The target is large ribosomal subunit protein uL13. Its site is a patch of helix, loop and strand where aromatic side chains lie among many lysines and arginines. The binder is a nanobody, numbered sequentially along its chain rather than by an antibody scheme.

Target sequence: MKSYLAKPQEIERKWYVIDVAGKPLGRAASQIASILRGKNKPIYTPNVDTGDYVIVLNAEKVLLTGKKADQKMFRHHTLYPGGLKEMSYKDAIAKKADFVFYEAVRRMLPSGVLGRKMIKKLKVYKGEEHNNEAQKPEVLELKY

Starting nanobody: EVQLVESGGGLVQAGGSLRLSCVASGIDVEDYRLAWYRQPPGNERDWVATILREYIYDADSVKGRFTVSRDNAKNTLYLQMNSLEPEDTATYYCWDEDNKIWGQGTLVTVSS

Here is the predicted structure of the unmutated complex.
Amino acid sequence: MKSYLAKPQEIERKWYVIDVAGKPLGRAASQIASILRGKNKPIYTPNVDTGDYVIVLNAEKVLLTGKKADQKMFRHHTLYPGGLKEMSYKDAIAKKADFVFYEAVRRMLPSGVLGRKMIKKLKVYKGEEHNNEAQKPEVLELKY
Amino acid sequence: EVQLVESGGGLVQAGGSLRLSCVASGIDVEDYRLAWYRQPPGNERDWVATILREYIYDADSVKGRFTVSRDNAKNTLYLQMNSLEPEDTATYYCWDEDNKIWGQGTLVTVSS
């Protein structure tokens, strides 16, 4: 009996820097989630984290398209079902763009342990500066 | 099973400080969306602050006075409360947003 499954400690991972200024939130988050999952890699295995690291810049300048700016709500859960706090994505981006973007990507990853491993490879910054220069990240341009 | 146990509450004079602790079991605090809430006497619970990984945001009412932090080795979430005022008197709760689990609460009383 032999095994072909990739082991997490044997996986070589790249670091990418992605500027999301002016990019639609949902499309950007979806493409980043795909990179974190490693779906384009030849060793992709559904139950193993084969993905790469992603550094997101300019989360505060992400584009909210269509009706999301006014209608879709970013939610804070409270103690009880009737206590759900809501604010628009527009307001949430204004206050905590890095958190909002991080959550958008996190929600697109598998639930459970695997998804939590994948999301650890994501770093989101509100502005243009990051502190991962030592990783020598490669600039990557998202497609529309 | 996920459990959250708060401690560190007590009686403190206005202007003073307290640090609350929330010890978690059944989860790694680094990986979960965790929050502090408080319930003043006779009132509903109010959101205080949320932490997920390195991302933190807090309520305007406590901004600059309260700081959320985490010790992954001790699997513990903290709330450092400075410049306490009588209006901060409440039972403080730890909340796991992902699993929908509350702690038992710890009472903070701020005297004038």

At the start, the binder's CDR2 covers target F99 and Y102, CDR1 reaches R116 and K120, and CDR3 pairs with R106. Each mutant is built on and compared with the incumbent, the best design so far. However plausible they look, all structures and binding effects here are computed, not measured.

For the Y32R and E97Y mutant, predicted binding shrinks sharply. Binder Y32 hydrogen-bonds and packs with target R116, while E97 only grazes target H77. The mutant has no reliable placement. An arginine facing R116 may be repelled, but the two edits cannot be separated.

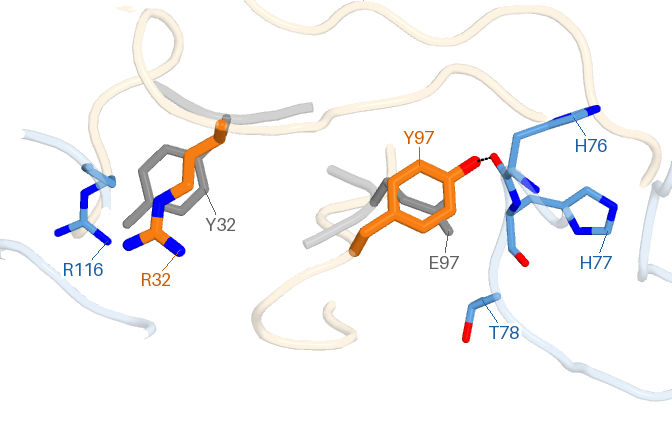
Y32R and E97Y near target H77 and R116, with old side chains gray, new ones orange and target residues blue. In every panel, a dashed line is a polar contact in that particular model; the text follows the consensus of the predictions, so the two can differ.

With D31H and Y57D, modeled binding comes out far weaker than for the incumbent. Binder D31 forms a salt bridge with target K120, and Y57 lies against target H76, K96 and F99. No dependable complex emerges, perhaps because an ion pair and a broad packing surface go together.

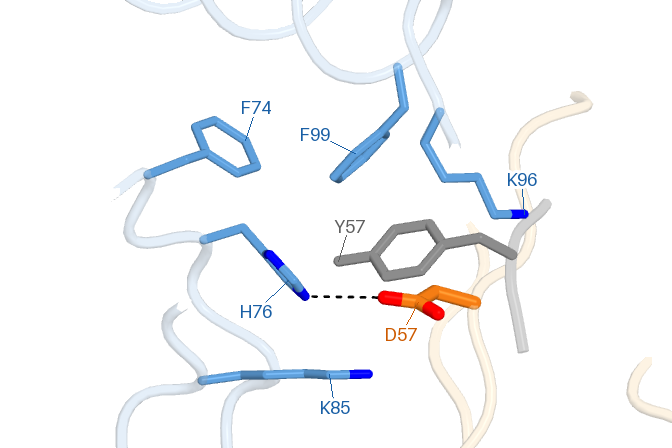
Y57D with target F74, H76, K96 and F99.

In the prediction, Y32F with Y57L appears to boost binding. Binder F32 still packs against target R116 without the old hydrogen bond, suggesting that the ring is enough. L57 gives up target H76 and F99 and sits against K95 and K96, whose long stems can suit an aliphatic neighbor. Neither edit can be credited alone, and both carry forward.

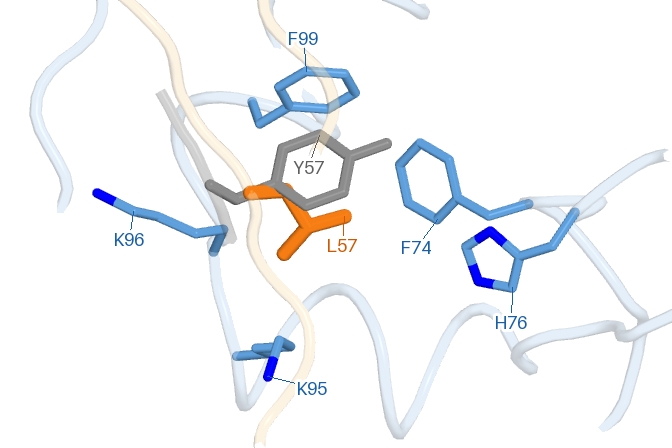
Y57L with target H76, K95, K96 and F99.

With L52Q and L57W in place, the target is predicted to be engaged far worse than by the incumbent. The two CDR2 leucines touch target Y102 and R106, and K95 and K96, respectively. Making one polar and the other bulky may spoil the fit, though the mutant's position is too uncertain to tell.

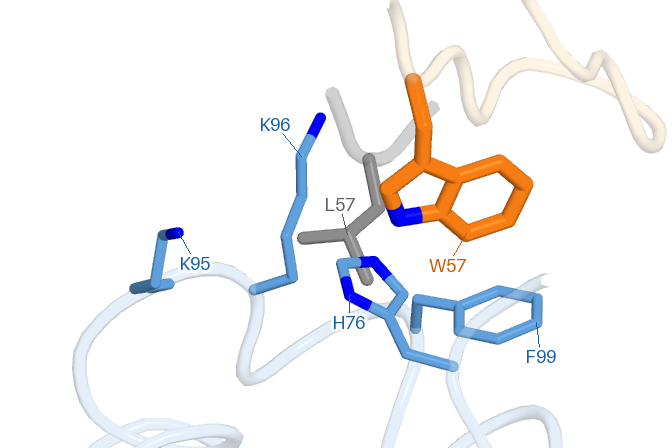
L57W with target H76, K95, K96 and F99.

When I56P and L57V are modeled, the complex is greatly destabilized, with no trustworthy arrangement. Binder I56 has little contact with target K96, but proline restricts the backbone, and valine shortens the reach of position 57 toward target K95 and K96. Either could be responsible.

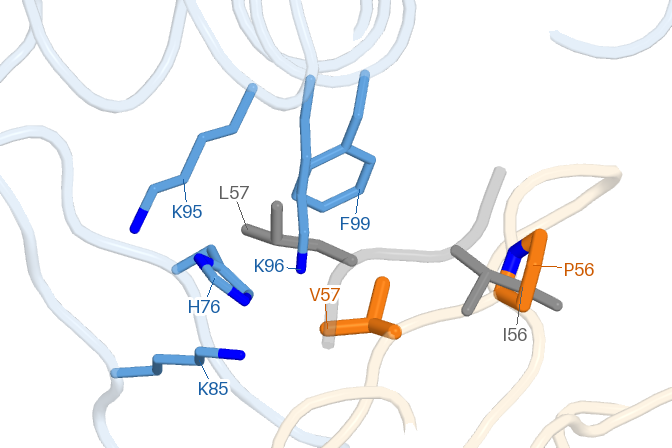
I56P and L57V with target K95, K96 and F99.

For the D31E and D58L mutant, computed binding falls steeply. Binder D31 now pairs with both target R116 and K120, and D58 hydrogen-bonds to target K95 through the backbone. The mutant cannot be placed reliably. A longer acid might misalign the salt bridges, while leucine removes a negative charge near a lysine.

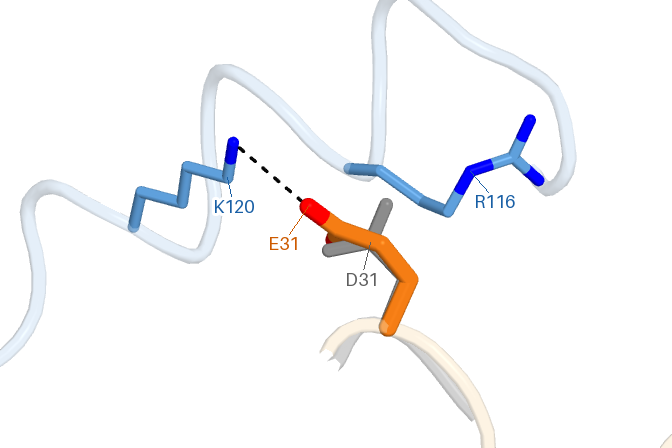
D31E with target R116 and K120.

With R53M and L57S, predicted binding is much weaker than the incumbent's. Binder R53 packs against target Y102 and K120, with its charge close to that lysine's. Methionine removes the like charge, but serine strips away the leucine that meets target K95 and K96. Without a credible complex, the two effects stay entangled.

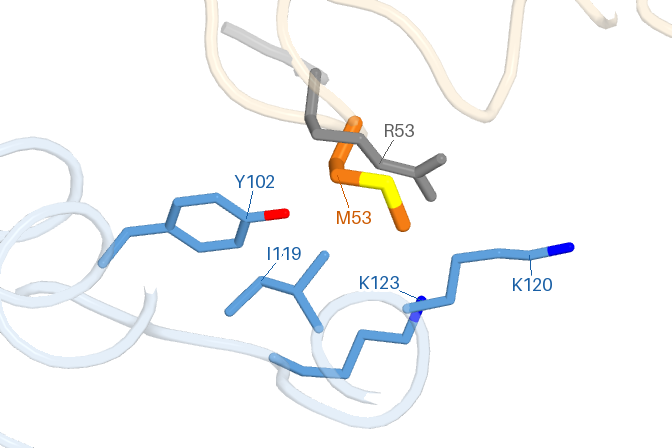
R53M with target Y102, K120 and K123.

R53A appears to improve binding in the model. Alanine keeps the contact with target Y102 and no longer puts a positive charge beside K120. Binder L52 gains target E103 and L57 gains F99, although binder K63 comes near the like-charged target K95. Less repulsion and bulk probably let CDR2 settle, which hints that L57S hurt the previous mutant. R53A joins the incumbent.

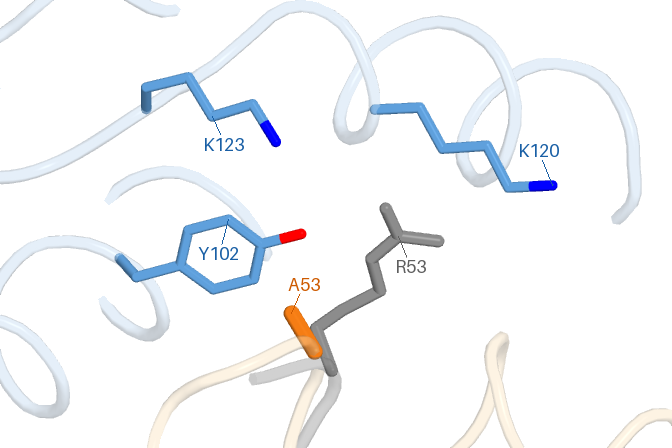
R53A with target Y102, K120 and K123.

With W95F and K100E in place, the target is predicted to be engaged better than by the incumbent. In CDR3, K100 only brushes target H76, whereas E100 hydrogen-bonds and packs with H77. Binder position 95 has no steady contact either way. The glutamate is the more visible explanation, but it is not tested alone. Both edits are kept.

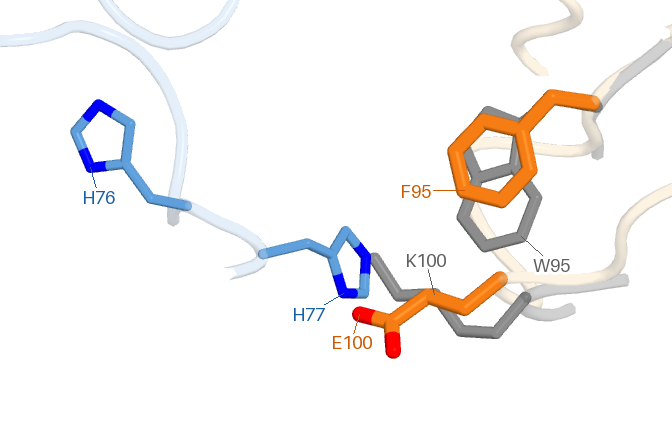
W95F and K100E with target H76 and H77.

When Y55I and L57F are modeled, the complex is strongly destabilized and the binder shifts. Binder Y55 packs against target D98, F99, Y102 and V124 and hydrogen-bonds to the V124 backbone. Isoleucine loses V124 altogether and picks up K96, while F57 adds target M87 and K96. Binder Y37 and I56 gain contacts, as R33, L52 and D58 each lose one. The new contacts apparently cannot replace the old fit.

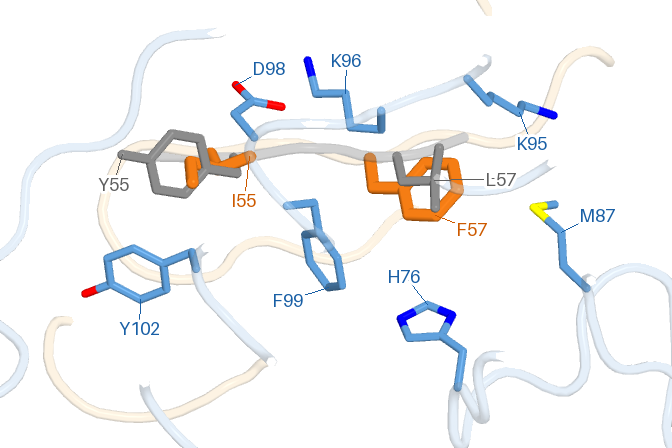
Y55I and L57F with target M87, K96, F99 and Y102.

For the D58N and D98W mutant, predicted binding declines. Binder N58 retains the backbone hydrogen bond to target K95, but W98 merely packs against target R106 where the aspartate formed a salt bridge. Binder E100 leaves target H77 for Y80, and Y37 bonds to the target P81 backbone. Removing two acids from a basic site is a plausible cost.

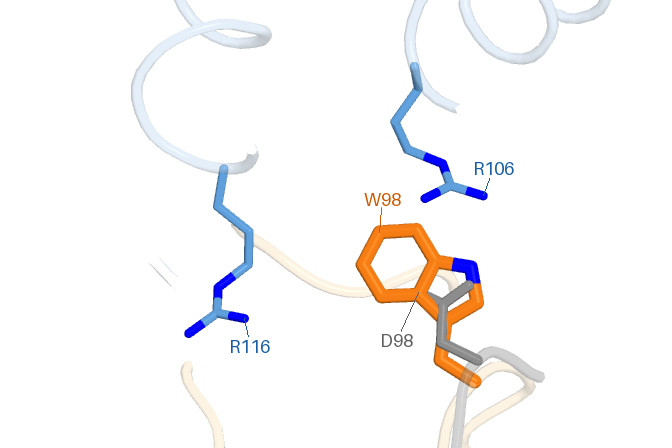
D98W with target R106 and R116.

With L52T and D98A, computed binding comes out far below the incumbent's, and the placement is unreliable. Binder L52 spans target F99, Y102, E103 and R106, and binder D98 pairs with that same arginine. Shortening both probably leaves this helix poorly held.

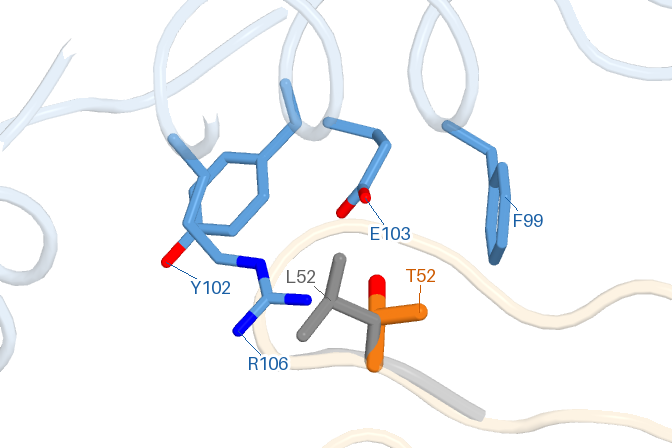
L52T, laid onto the earlier design's pose, with target F99, Y102, E103 and R106.

L57N with E100S appears to compromise modeled binding. Binder N57 keeps target F99 and trades K95 for K96, while S100 loses the hydrogen bond and packing with target H77. The serine seems too short to reach, though the more polar residue at 57 may share the blame.

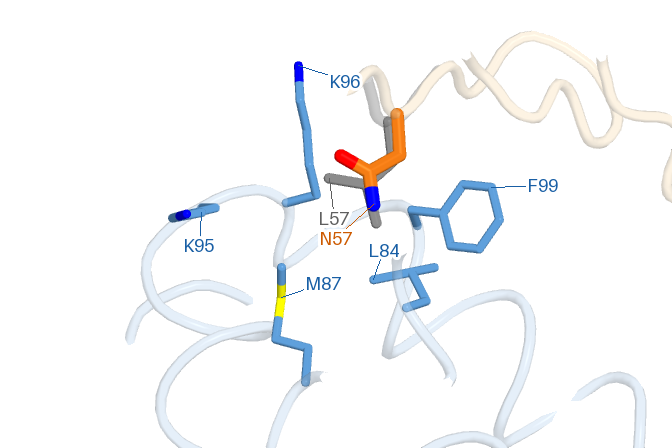
L57N with target K95, K96 and F99.

With L52M and A53T in place, predicted engagement of the target is far worse than for the incumbent. Binder L52 and A53 both rest on target Y102. A longer chain next to a branched one might crowd that ring, but there is no convincing complex to confirm it.

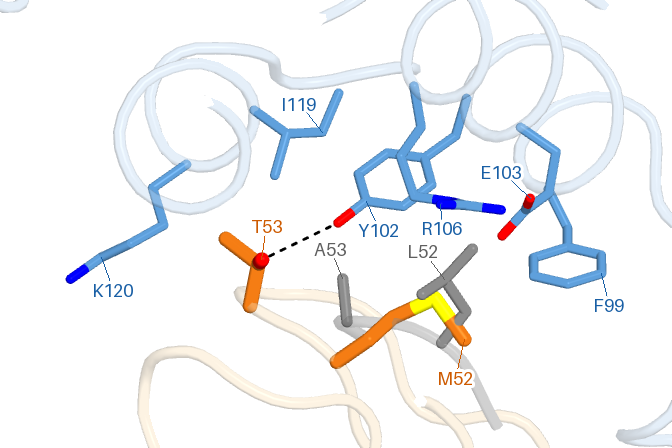
L52M and A53T with target F99, Y102, E103 and R106.

When R33H is modeled, the complex is destabilized. Binder R33 packs against target F74 and forms a salt bridge with E103, despite lying near R106. Histidine keeps only F74; binder Y55 also loses its packing on target V124, and E100 its hydrogen bond to H77. The salt bridge seems worth the nearby like charge.

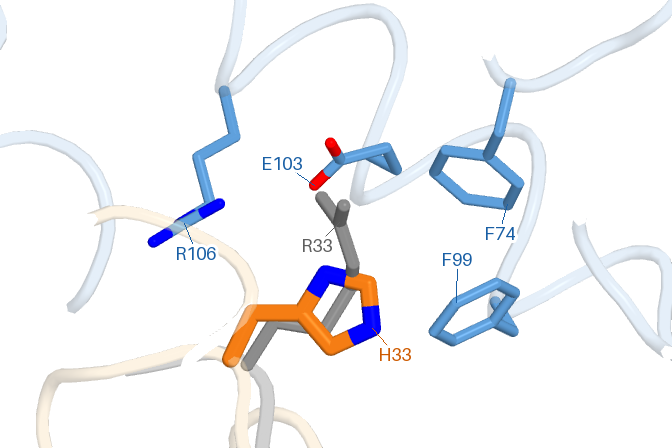
R33H with target F74, F99, E103 and R106.

For the T50I and L57S mutant, expected binding drops a long way. Binder I50 keeps target F99 but loses L84. S57 touches only target K96, abandoning K95 and F99, and binder D58 loses its backbone hydrogen bond to K95. This stretch of CDR2 appears to loosen.

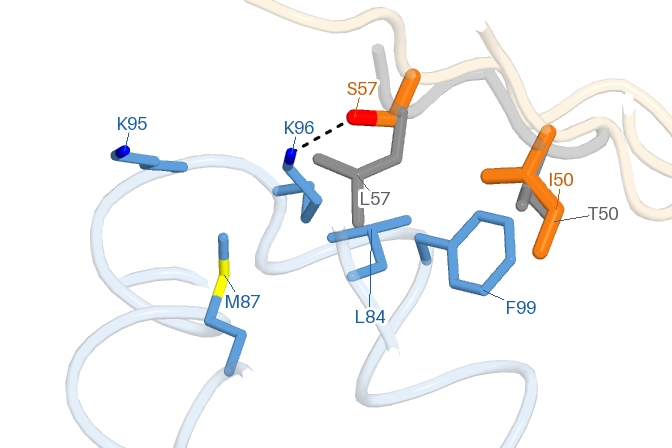
T50I and L57S with target L84, K95, K96 and F99.

With T50I alone, predicted binding is about equal to the incumbent's, which stays in place. Isoleucine exchanges target L84 for F74 and retains F99, apparently an even trade among hydrophobic neighbors. This points to L57S, alone or in combination, as the source of the preceding loss.

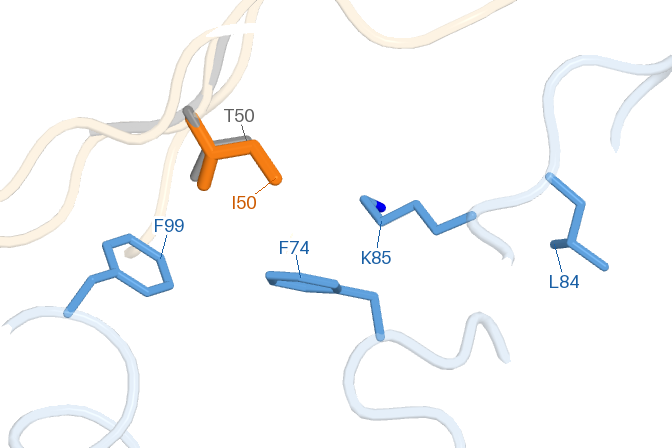
T50I with target F74, L84 and F99.

In the model, L57A appears to weaken binding. Alanine still touches target F99 but not K95, and binder D58 again loses its backbone bond to that lysine. New contacts from binder Y37 to target P81 and from E100 to Y80 do not compensate. Leucine's reach probably helps hold the loop against K95.

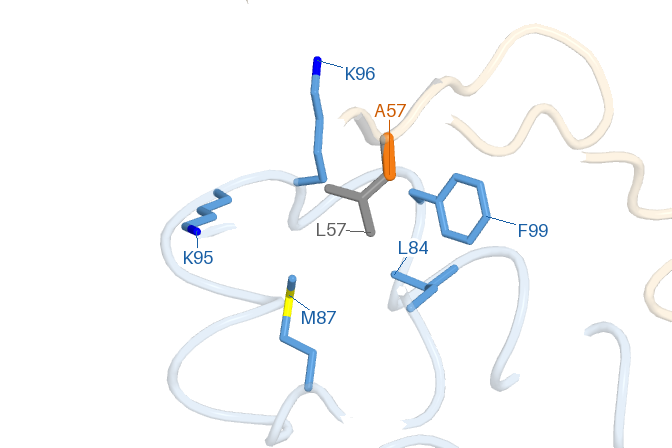
L57A with target K95, K96 and F99.

The best design overall carries Y32F, R53A, Y57L, W95F and K100E. It is predicted to bind far better than the starting nanobody, with a confidently modeled interface.

Final nanobody: EVQLVESGGGLVQAGGSLRLSCVASGIDVEDFRLAWYRQPPGNERDWVATILAEYILDADSVKGRFTVSRDNAKNTLYLQMNSLEPEDTATYYCFDEDNEIWGQGTLVTVSS

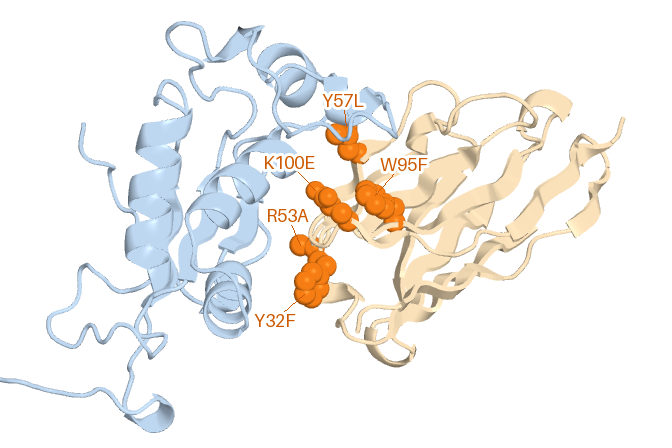
The whole final complex, with the target pale blue, the binder pale orange and side chains that differ from the start as orange spheres.

The predictions favor a binder that covers target F99 and Y102 with well-fitted hydrophobic side chains. That means leucine at binder 52 and 57, a small uncharged residue at 53, and tyrosine at 55 to reach the target V124 backbone. Position 50 accepts threonine or isoleucine, and phenylalanine serves at 32 against target R116.

Around this core, they favor acids facing the target's basic groups: binder E30 at K120, D31 at R116 and K120, D60 at K95, and D98 at R106. Binder E100 reaches target H77, and R33 is a useful positive charge, pairing with target E103.

The predictions argue against arginine at binder 53, histidine at 33 and shrinking 57 to alanine or serine. Replacing L52, Y55 or the interface acids also fares poorly, though that evidence comes only from paired edits.